Mutations in a minibinder designed against the PNKP phosphatase domain

The target was a polynucleotide kinase PNKP phosphatase domain-containing protein.

Target sequence: MTDTKTQLKTAIFDMDGTLVDVTSVRHLIFQKPRDYEGFYVGGAQCPPNKGVLAQAIDMHERGYEIIIVTGRDRKYEGLTRGWLARHFPHYTALFMREDGDRRPAHIVKEEILGALLMFGRDVVFAADDDPKIIEMWTRNGIDTMHVPGWKDR

Starting binder sequence: MKLTAEEAKELTEIVKSIIEELVDEHDKLFRKGTNDEELVRTIESLINLYMALKRAHKTLMAML

In silico complex, binder last:
């Protein structure tokens, strides 16, 4: 290997509705007014989705770089890293929505994908639950695990 | 508040220069291959900063 930049095989995992089973708090973002803070704070106590967690562990054990890409605002970074420390600490990077960024989640995540590609990642897999985000991964040629359940509005 | 086309052009070149430095710095850190958590978080920060600068660059180009 003589390349000055290592090509990493990378798998991307979403948090809410993918790694995190948000069933107990999902109602907070469908009520009026929507309670996003309650959703993300309450999410800190939600269990993992066992099937998604098993997929992430398997890919990590097979040598993939695991990157967490979430639509959560960065103000919840501490809670998010706390959840990951308890349930899946084997990620190599976490990317989040910047505070105040109101763009649709699929736009935010596609921007993150573009940056990862620019920095030498070979993104070969993504797990997500939102159909618009799934369409984005698929359009970019990424093998995608579609997790049923909660979806991003 | 509006930037002139000349000011937007000057800022665009500054932003491009910074992006080039970020990519170079990331590549140096990545080649080290360290497991140092602080170094890994520095790499996260460089990539996040790149995204912010790229958004700024896109906005500046729209002014030209």
């Amino acid at each position: 290997m003589t390349d000055t930049k290592t090509q990493l095989k990378t798998a991307i995992f979403d948090m809410d509705g993918t790694l995190v089973d948000v069933t107990s708090v999902r109602h907070l973002i469908f009520q009026k007014p929507r309670d996003y803070e309650g959703f993300y704070v309450g999410g800190a106590q939600c269990p993992p989705n066992k099937g998604v967690l098993a997929q992430a562990i398997d890919m990590h054990e097979r040598g993939y770089e695991i990157i967490i890409v979430t639509g959560r605002d960065r103000k919840y970074e501490g809670l998010t890293r706390g959840w990951l420390a308890r349930h899946f600490p084997h990620y190599t990077a976490l990317f989040m929505r910047e505070d105040g960024d109101r763009r649709p989640a699929h736009i935010v995540k596609e921007e993150i994908l573009g940056a990862l590609l620019m920095f030498g990642r070979d993104v070969v897999f993504a797990a997500d639950d939102d159909p618009k985000i799934i369409e984005m991964w698929t359009r970019n040629g990424i093998d995608t695990m579609h997790v049923p359940g909660w979806k991003d509005r | 508040m509006k930037l002139t086309a000349e000011e937007a052009k000057e800022l665009t070149e500054i932003v491009k220069s910074i992006i080039e430095e970020l990519v170079d710095e990331h590549d140096k850190l990545f080649r080290k291959g360290t497991n140092d958590e602080e170094l890994v978080r520095t790499i996260e920060s460089l990539i996040n900063l790149y995204m912010a600068l790229k958004r700024a660059h896109k906005t500046l180009m729209a002014m030209l």

All structures and effects were predicted by computation, and none was determined by experiment.

The first candidate carried Asn48Tyr, in the binder's second helix, where the asparagine hydrogen-bonded to target Arg74 and touched Phe95. Applied to the starting binder, the mutation was predicted to benefit binding, and the candidate became the reference. The tyrosine lay against target Arg74, Phe95 and Glu98 and hydrogen-bonded to the Met96 backbone. This wider coverage may have helped, although no single contact could be credited.

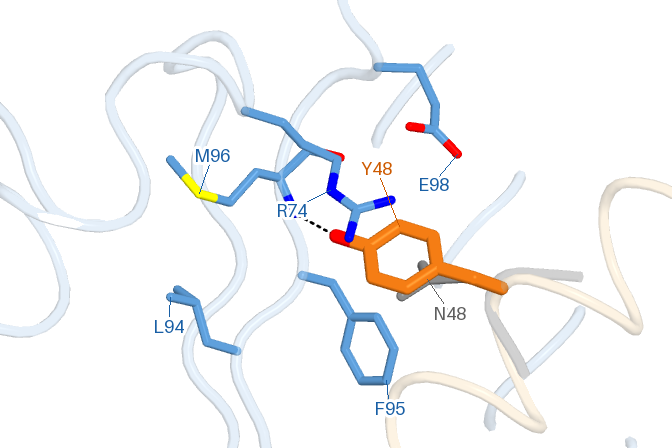
Asn48Tyr beside target Arg74, Phe95, Met96 and Glu98, with the old side chain in gray, the new one in orange and target residues in blue. These views use one predicted model apiece and draw its polar contacts as dashes; only those that persist from model to model count as bonds in the text.

Tyr48Arg replaced that ring and its backbone hydrogen bond. It was a probable wash for binding, and the tyrosine stayed. Arginine still rested on target Arg74 and Phe95, despite the nearby positive charges of Arg74 and Arg81, suggesting that neither the ring nor the bond was essential.

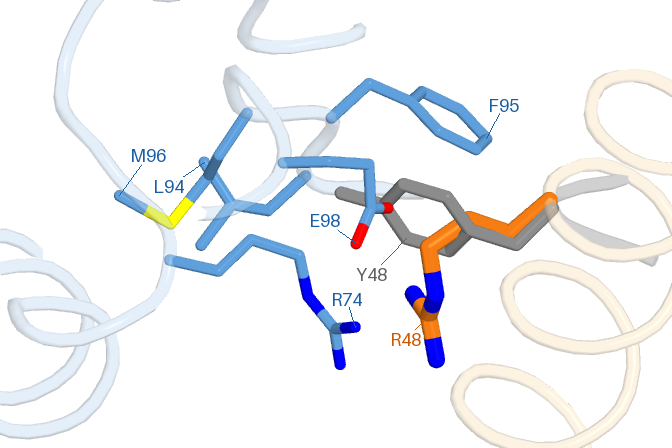
Tyr48Arg near target Arg74, Phe95 and Glu98.

Met51Tyr altered a second-helix residue nestled against target Glu111, Ile112 and Ala115. Predicted affinity was severely compromised, and the mutation was dropped. The complex could not be modelled reliably, so no new contacts were assigned. A rigid ring may not have fitted where the flexible methionine did.

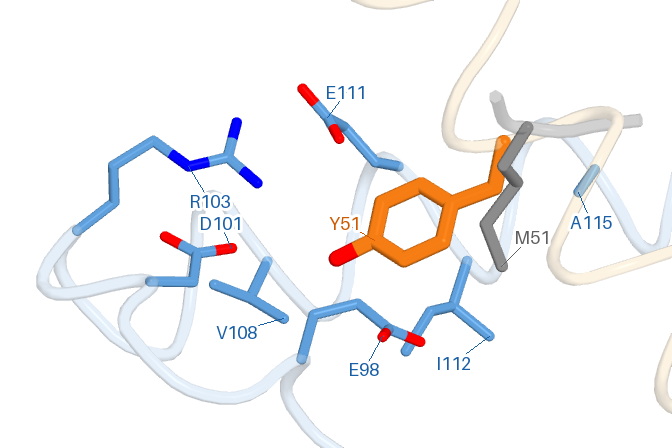
Met51Tyr near target Glu111, Ile112 and Ala115.

Leu46Val shortened a second-helix side chain that only grazed target Phe119. With valine in place, predicted affinity held, and the reference was unchanged. Valine made firmer contact with Phe119, but the exchange of one aliphatic group for another apparently mattered little.

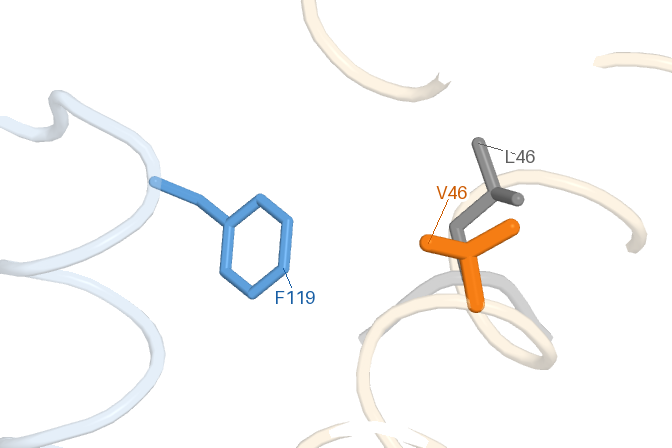
Leu46Val beside target Phe119.

Phe30Trp enlarged a first-helix ring that touched target Glu65 and Arg121. Relative to the reference, the computed outcome was a wash, and phenylalanine was kept. Tryptophan met target Lys5, Gly120 and Arg121, probably trading one set of contacts for a comparable one.

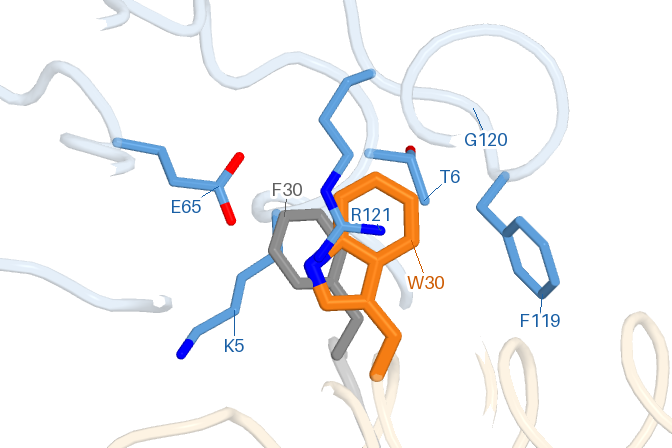
Phe30Trp near target Lys5, Glu65, Gly120 and Arg121.

Met51Gln placed a polar amide where methionine met target Glu111, Ile112 and Ala115. It was predicted to be detrimental to binding and was not kept. Glutamine only brushed those three residues. Together with the tyrosine result, this suggested that the site favored a flexible, nonpolar side chain.

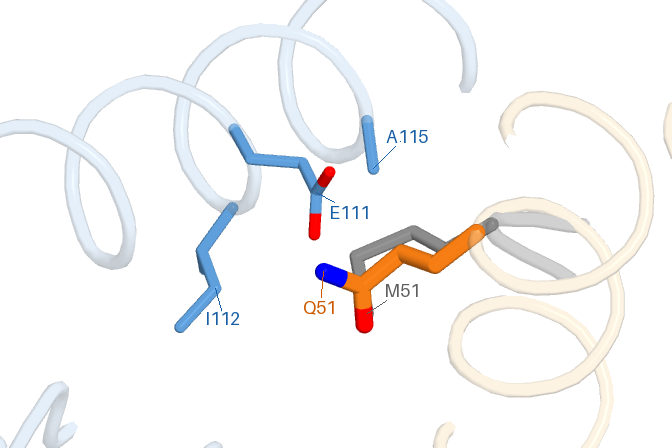
Met51Gln beside target Glu111, Ile112 and Ala115.

Glu44Asp shortened a second-helix residue that formed a salt bridge with target Arg81, hydrogen-bonded to the Leu94 backbone and lay along the strand from Ala93 to Phe95. It was a probable impairment and was discarded. Aspartate retained only the Phe95 contact, and binder His26 lost its hydrogen bond to target Arg121. The charge was the same, but the shorter side chain evidently could not reach its partners.

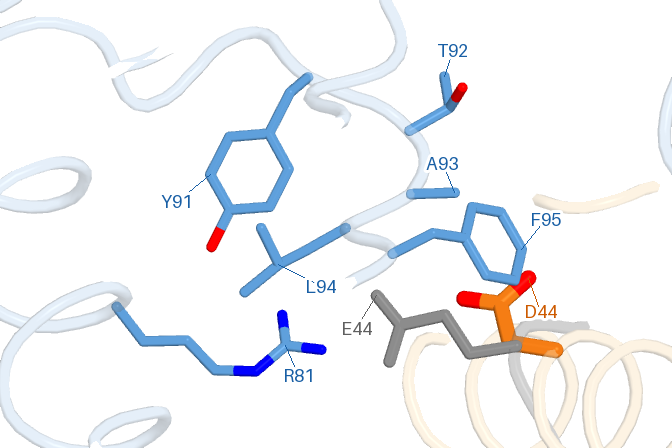
Glu44Asp near target Arg81, Ala93, Leu94 and Phe95.

The next candidate combined Ile19Thr, in the first helix, with Asn35Leu, in the loop between the helices. Neither original residue touched the target consistently. Predicted affinity was improved, and this candidate became the reference. Thr19 met target Met118 and Leu35 met target Thr92, while binder Leu22 gained contact with target Phe119 and binder Phe30 left target Arg121. The added packing may explain the gain, but the two mutations were not tested separately.

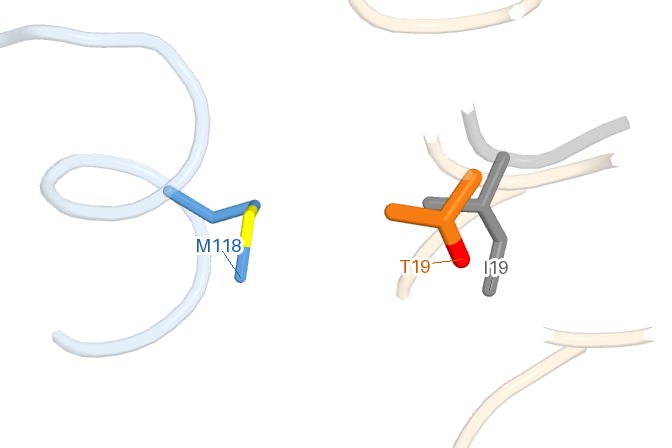
Ile19Thr beside target Met118.

Glu44Gln removed the charge that paired with target Arg81 while preserving side-chain length. Predicted affinity fell, and glutamate was retained. Glutamine hydrogen-bonded to Arg81 and touched target Phe95, but the salt bridge and the bond to the Leu94 backbone were gone. Position 44 thus appeared to need both reach and negative charge, even with target Glu77 nearby.

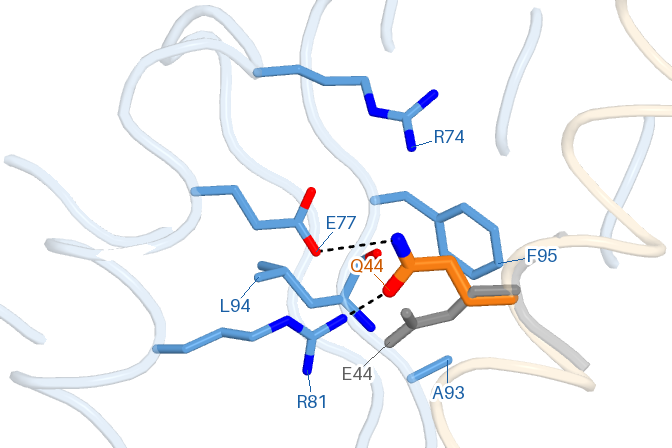
Glu44Gln near target Glu77, Arg81, Leu94 and Phe95.

Val40Leu and Arg41Glu were introduced together in the second helix. The valine touched target Thr92, and the arginine formed a salt bridge with target Glu77 while lying against Arg81. Compared with the reference, the predicted outcome was a loss, and neither was kept. Leu40 scarcely reached Thr92, and Glu41 found no stable partner, despite now being opposite in charge to Arg81. Looser packing, the missing salt bridge or both could have been responsible.

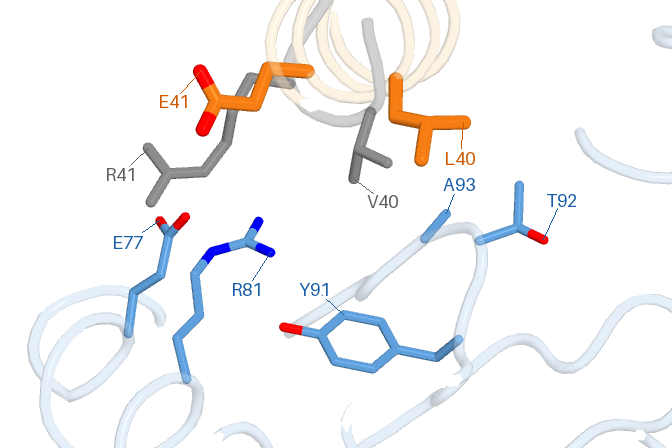
Val40Leu and Arg41Glu near target Glu77, Arg81 and Thr92.

Tyr48Asp put a short acid in place of the ring spanning target Arg74, Phe95 and Glu98. It was predicted to be neutral for binding, and the reference stood. Aspartate kept the Phe95 contact and formed a salt bridge with Arg74, though it sat near the like-charged Glu98. That bridge may have compensated for the lost coverage.

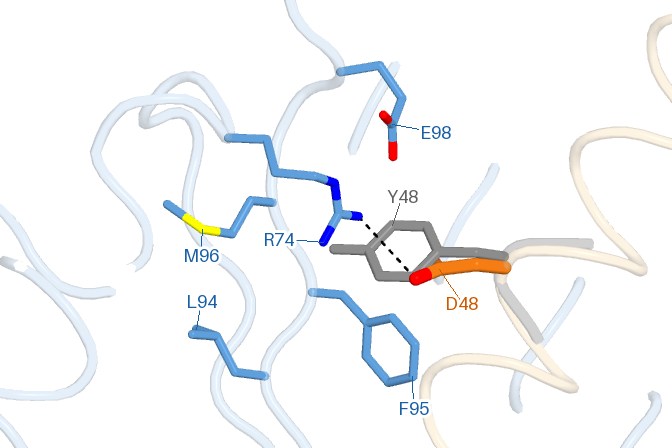
Tyr48Asp near target Arg74, Phe95 and Glu98.

Tyr50Trp enlarged a second-helix ring resting on Ala115, Met118 and Phe119 of a target helix. It was a probable improvement and was carried into the new reference. Tryptophan touched the same three residues, but the binder shifted. Binder Lys16 now reached target Met118 and Phe119, and binder Thr19 also reached Phe119, as binder Leu22, Val23 and His26 withdrew from it. The larger ring probably suited this hydrophobic patch, and the repositioned first helix may have contributed.

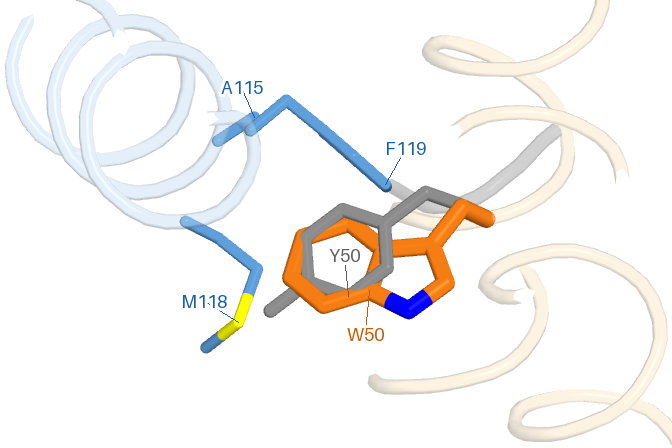
Tyr50Trp beside target Ala115, Met118 and Phe119.

Asp24Gly changed a first-helix residue with no lasting target contact. Predicted affinity was severely compromised, and aspartate stayed. Glycine made no contact either, yet the binder moved, with its Val23 and His26 returning to target Phe119 and its Lys16 and Thr19 leaving. Local contacts did not explain the loss, but glycine may have destabilized the helix.

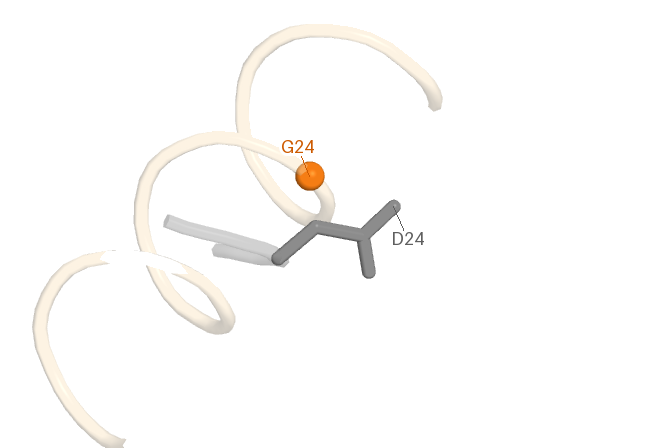
Asp24Gly, with the old binder superimposed on the new pose and no target residue close enough to be drawn.

Arg55Glu reversed a second-helix charge that formed a salt bridge with target Glu111 and lay near Arg103. Predicted affinity held, and the mutation was not adopted. Glutamate made no persistent contact. Losing the bridge may have been offset by relief of the repulsion from Arg103.

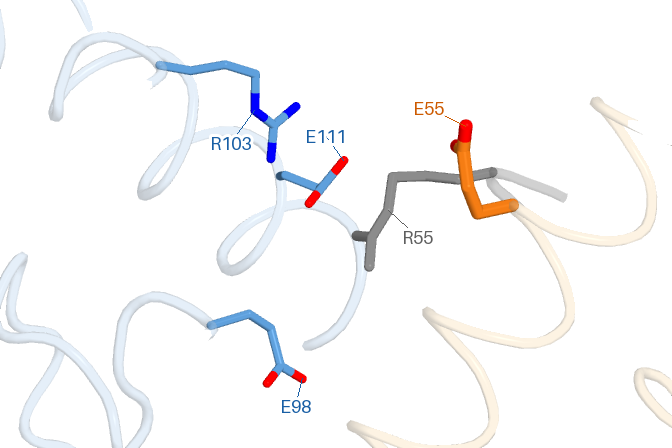
Arg55Glu near target Arg103 and Glu111.

Tyr48Arg was then tested in the Trp50 reference, where tyrosine still touched target Arg74, Phe95 and Glu98 and bonded to the Met96 backbone. The computed outcome was again a wash, and tyrosine remained. This time arginine lay against Arg74 and formed a salt bridge with Glu98. With both charges on offer, this part of the target seemed able to accommodate either an acid or a base.

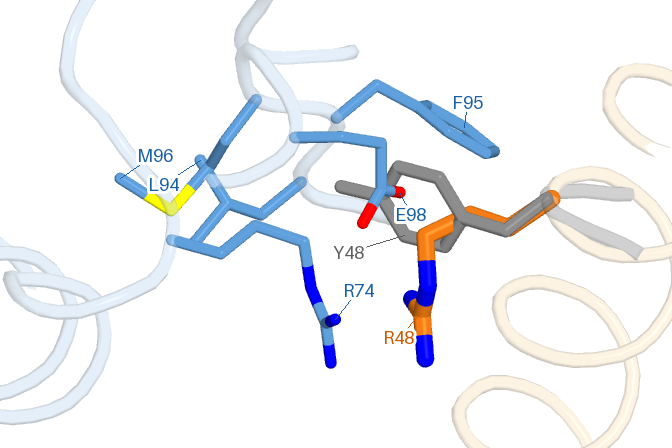
Tyr48Arg in the Trp50 binder, near target Arg74, Phe95 and Glu98.

Lys16Arg exchanged one basic residue for another in the first helix, where lysine lay against target Met118 and Phe119. It was predicted to be strongly detrimental and was rejected. Arginine held no steady contact, and binder Thr19 and Glu20 gave way to Val23 and His26 on target Phe119. Since the charge was conserved, the bulkier guanidinium group probably fitted this nonpolar surface less well than the lysine chain.

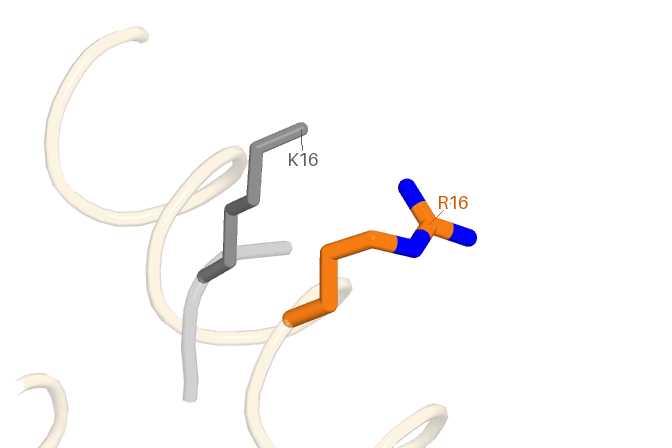
Lys16Arg, with the old binder superimposed on the new pose and no target residue near enough to be shown.

Phe30Leu removed a ring that now rested on target Leu8, Tyr64 and Glu65. It was a probable impairment, and a large one, so phenylalanine was kept. Leucine only skimmed target Leu8 and Arg121, and the binder shifted, drawing its Lys16 and Thr19 away from target Phe119. Given the earlier tolerance of tryptophan, a broad aromatic face seemed to be needed here.

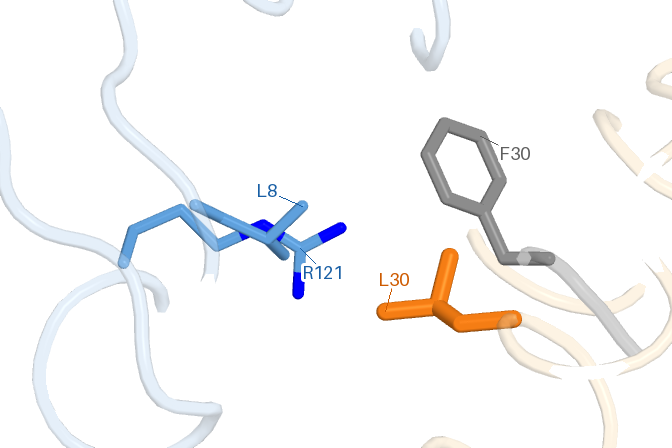
Phe30Leu near target Leu8 and Arg121, with the old binder superimposed on the new pose.

Asp27Glu and Phe30Tyr were combined in the first helix. The aspartate touched target Leu8 and formed a salt bridge with Arg121, close to Glu65, while the phenylalanine lay on Leu8, Tyr64 and Glu65. Predicted affinity was essentially unaltered, and the reference was retained. Glu27 kept the salt bridge, and Tyr30 stayed on Leu8 and Glu65 while hydrogen-bonding to the Tyr64 backbone. Preserving both an acid and a ring probably accounted for the tolerance.

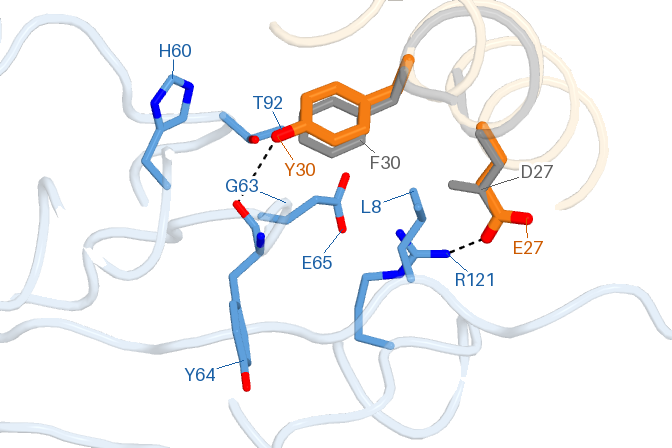
Asp27Glu and Phe30Tyr near target Leu8, Tyr64, Glu65 and Arg121.

Arg31Glu reversed the charge of a first-helix residue that hydrogen-bonded to the backbone of target Thr6 and touched Leu8. Predicted affinity held, and arginine was left in place. Glutamate kept only the Leu8 contact, suggesting that the hydrogen bond contributed little.

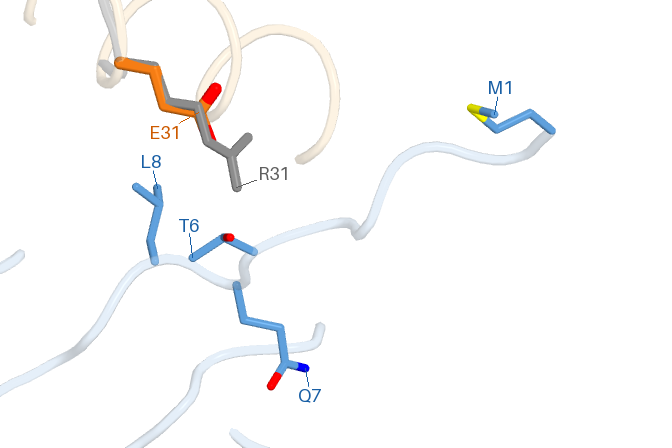
Arg31Glu near target Thr6 and Leu8.

The best design overall carried Ile19Thr, Asn35Leu, Asn48Tyr and Tyr50Trp. Its interface was modelled with confidence, and it was predicted to bind far better than the starting binder.

Final binder sequence: MKLTAEEAKELTEIVKSITEELVDEHDKLFRKGTLDEELVRTIESLIYLWMALKRAHKTLMAML

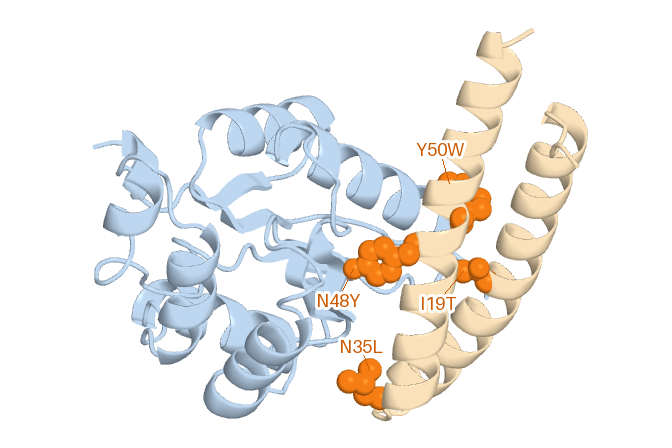
The final complex, with the target in pale blue, the binder in pale orange and the side chains that differ from the start as orange spheres.

Overall, the predictions favored close nonpolar packing on the target helix running from Glu111 to Phe119. In the binder, this meant methionine at 51, tryptophan at 50 and lysine at 16, with Ile47 bridging target Phe95 and Phe119, although that position was not varied. They also favored glutamate at binder position 44, long enough to reach target Arg81 and the Leu94 backbone, and an aromatic ring at 30, near target Leu8 and Glu65. Thr19 and Leu35 were beneficial as a pair. Tyrosine was preferred to asparagine at 48, but arginine and aspartate did about as well as tyrosine, and binder positions 31, 46 and 55 tolerated the substitutions tried. The changes to avoid, according to the predictions, were a ring or polar amide at 51, a shorter or uncharged residue at 44, leucine at 30, arginine at 16, Leu40 combined with Glu41, and glycine at helical position 24, even though that residue did not contact the target.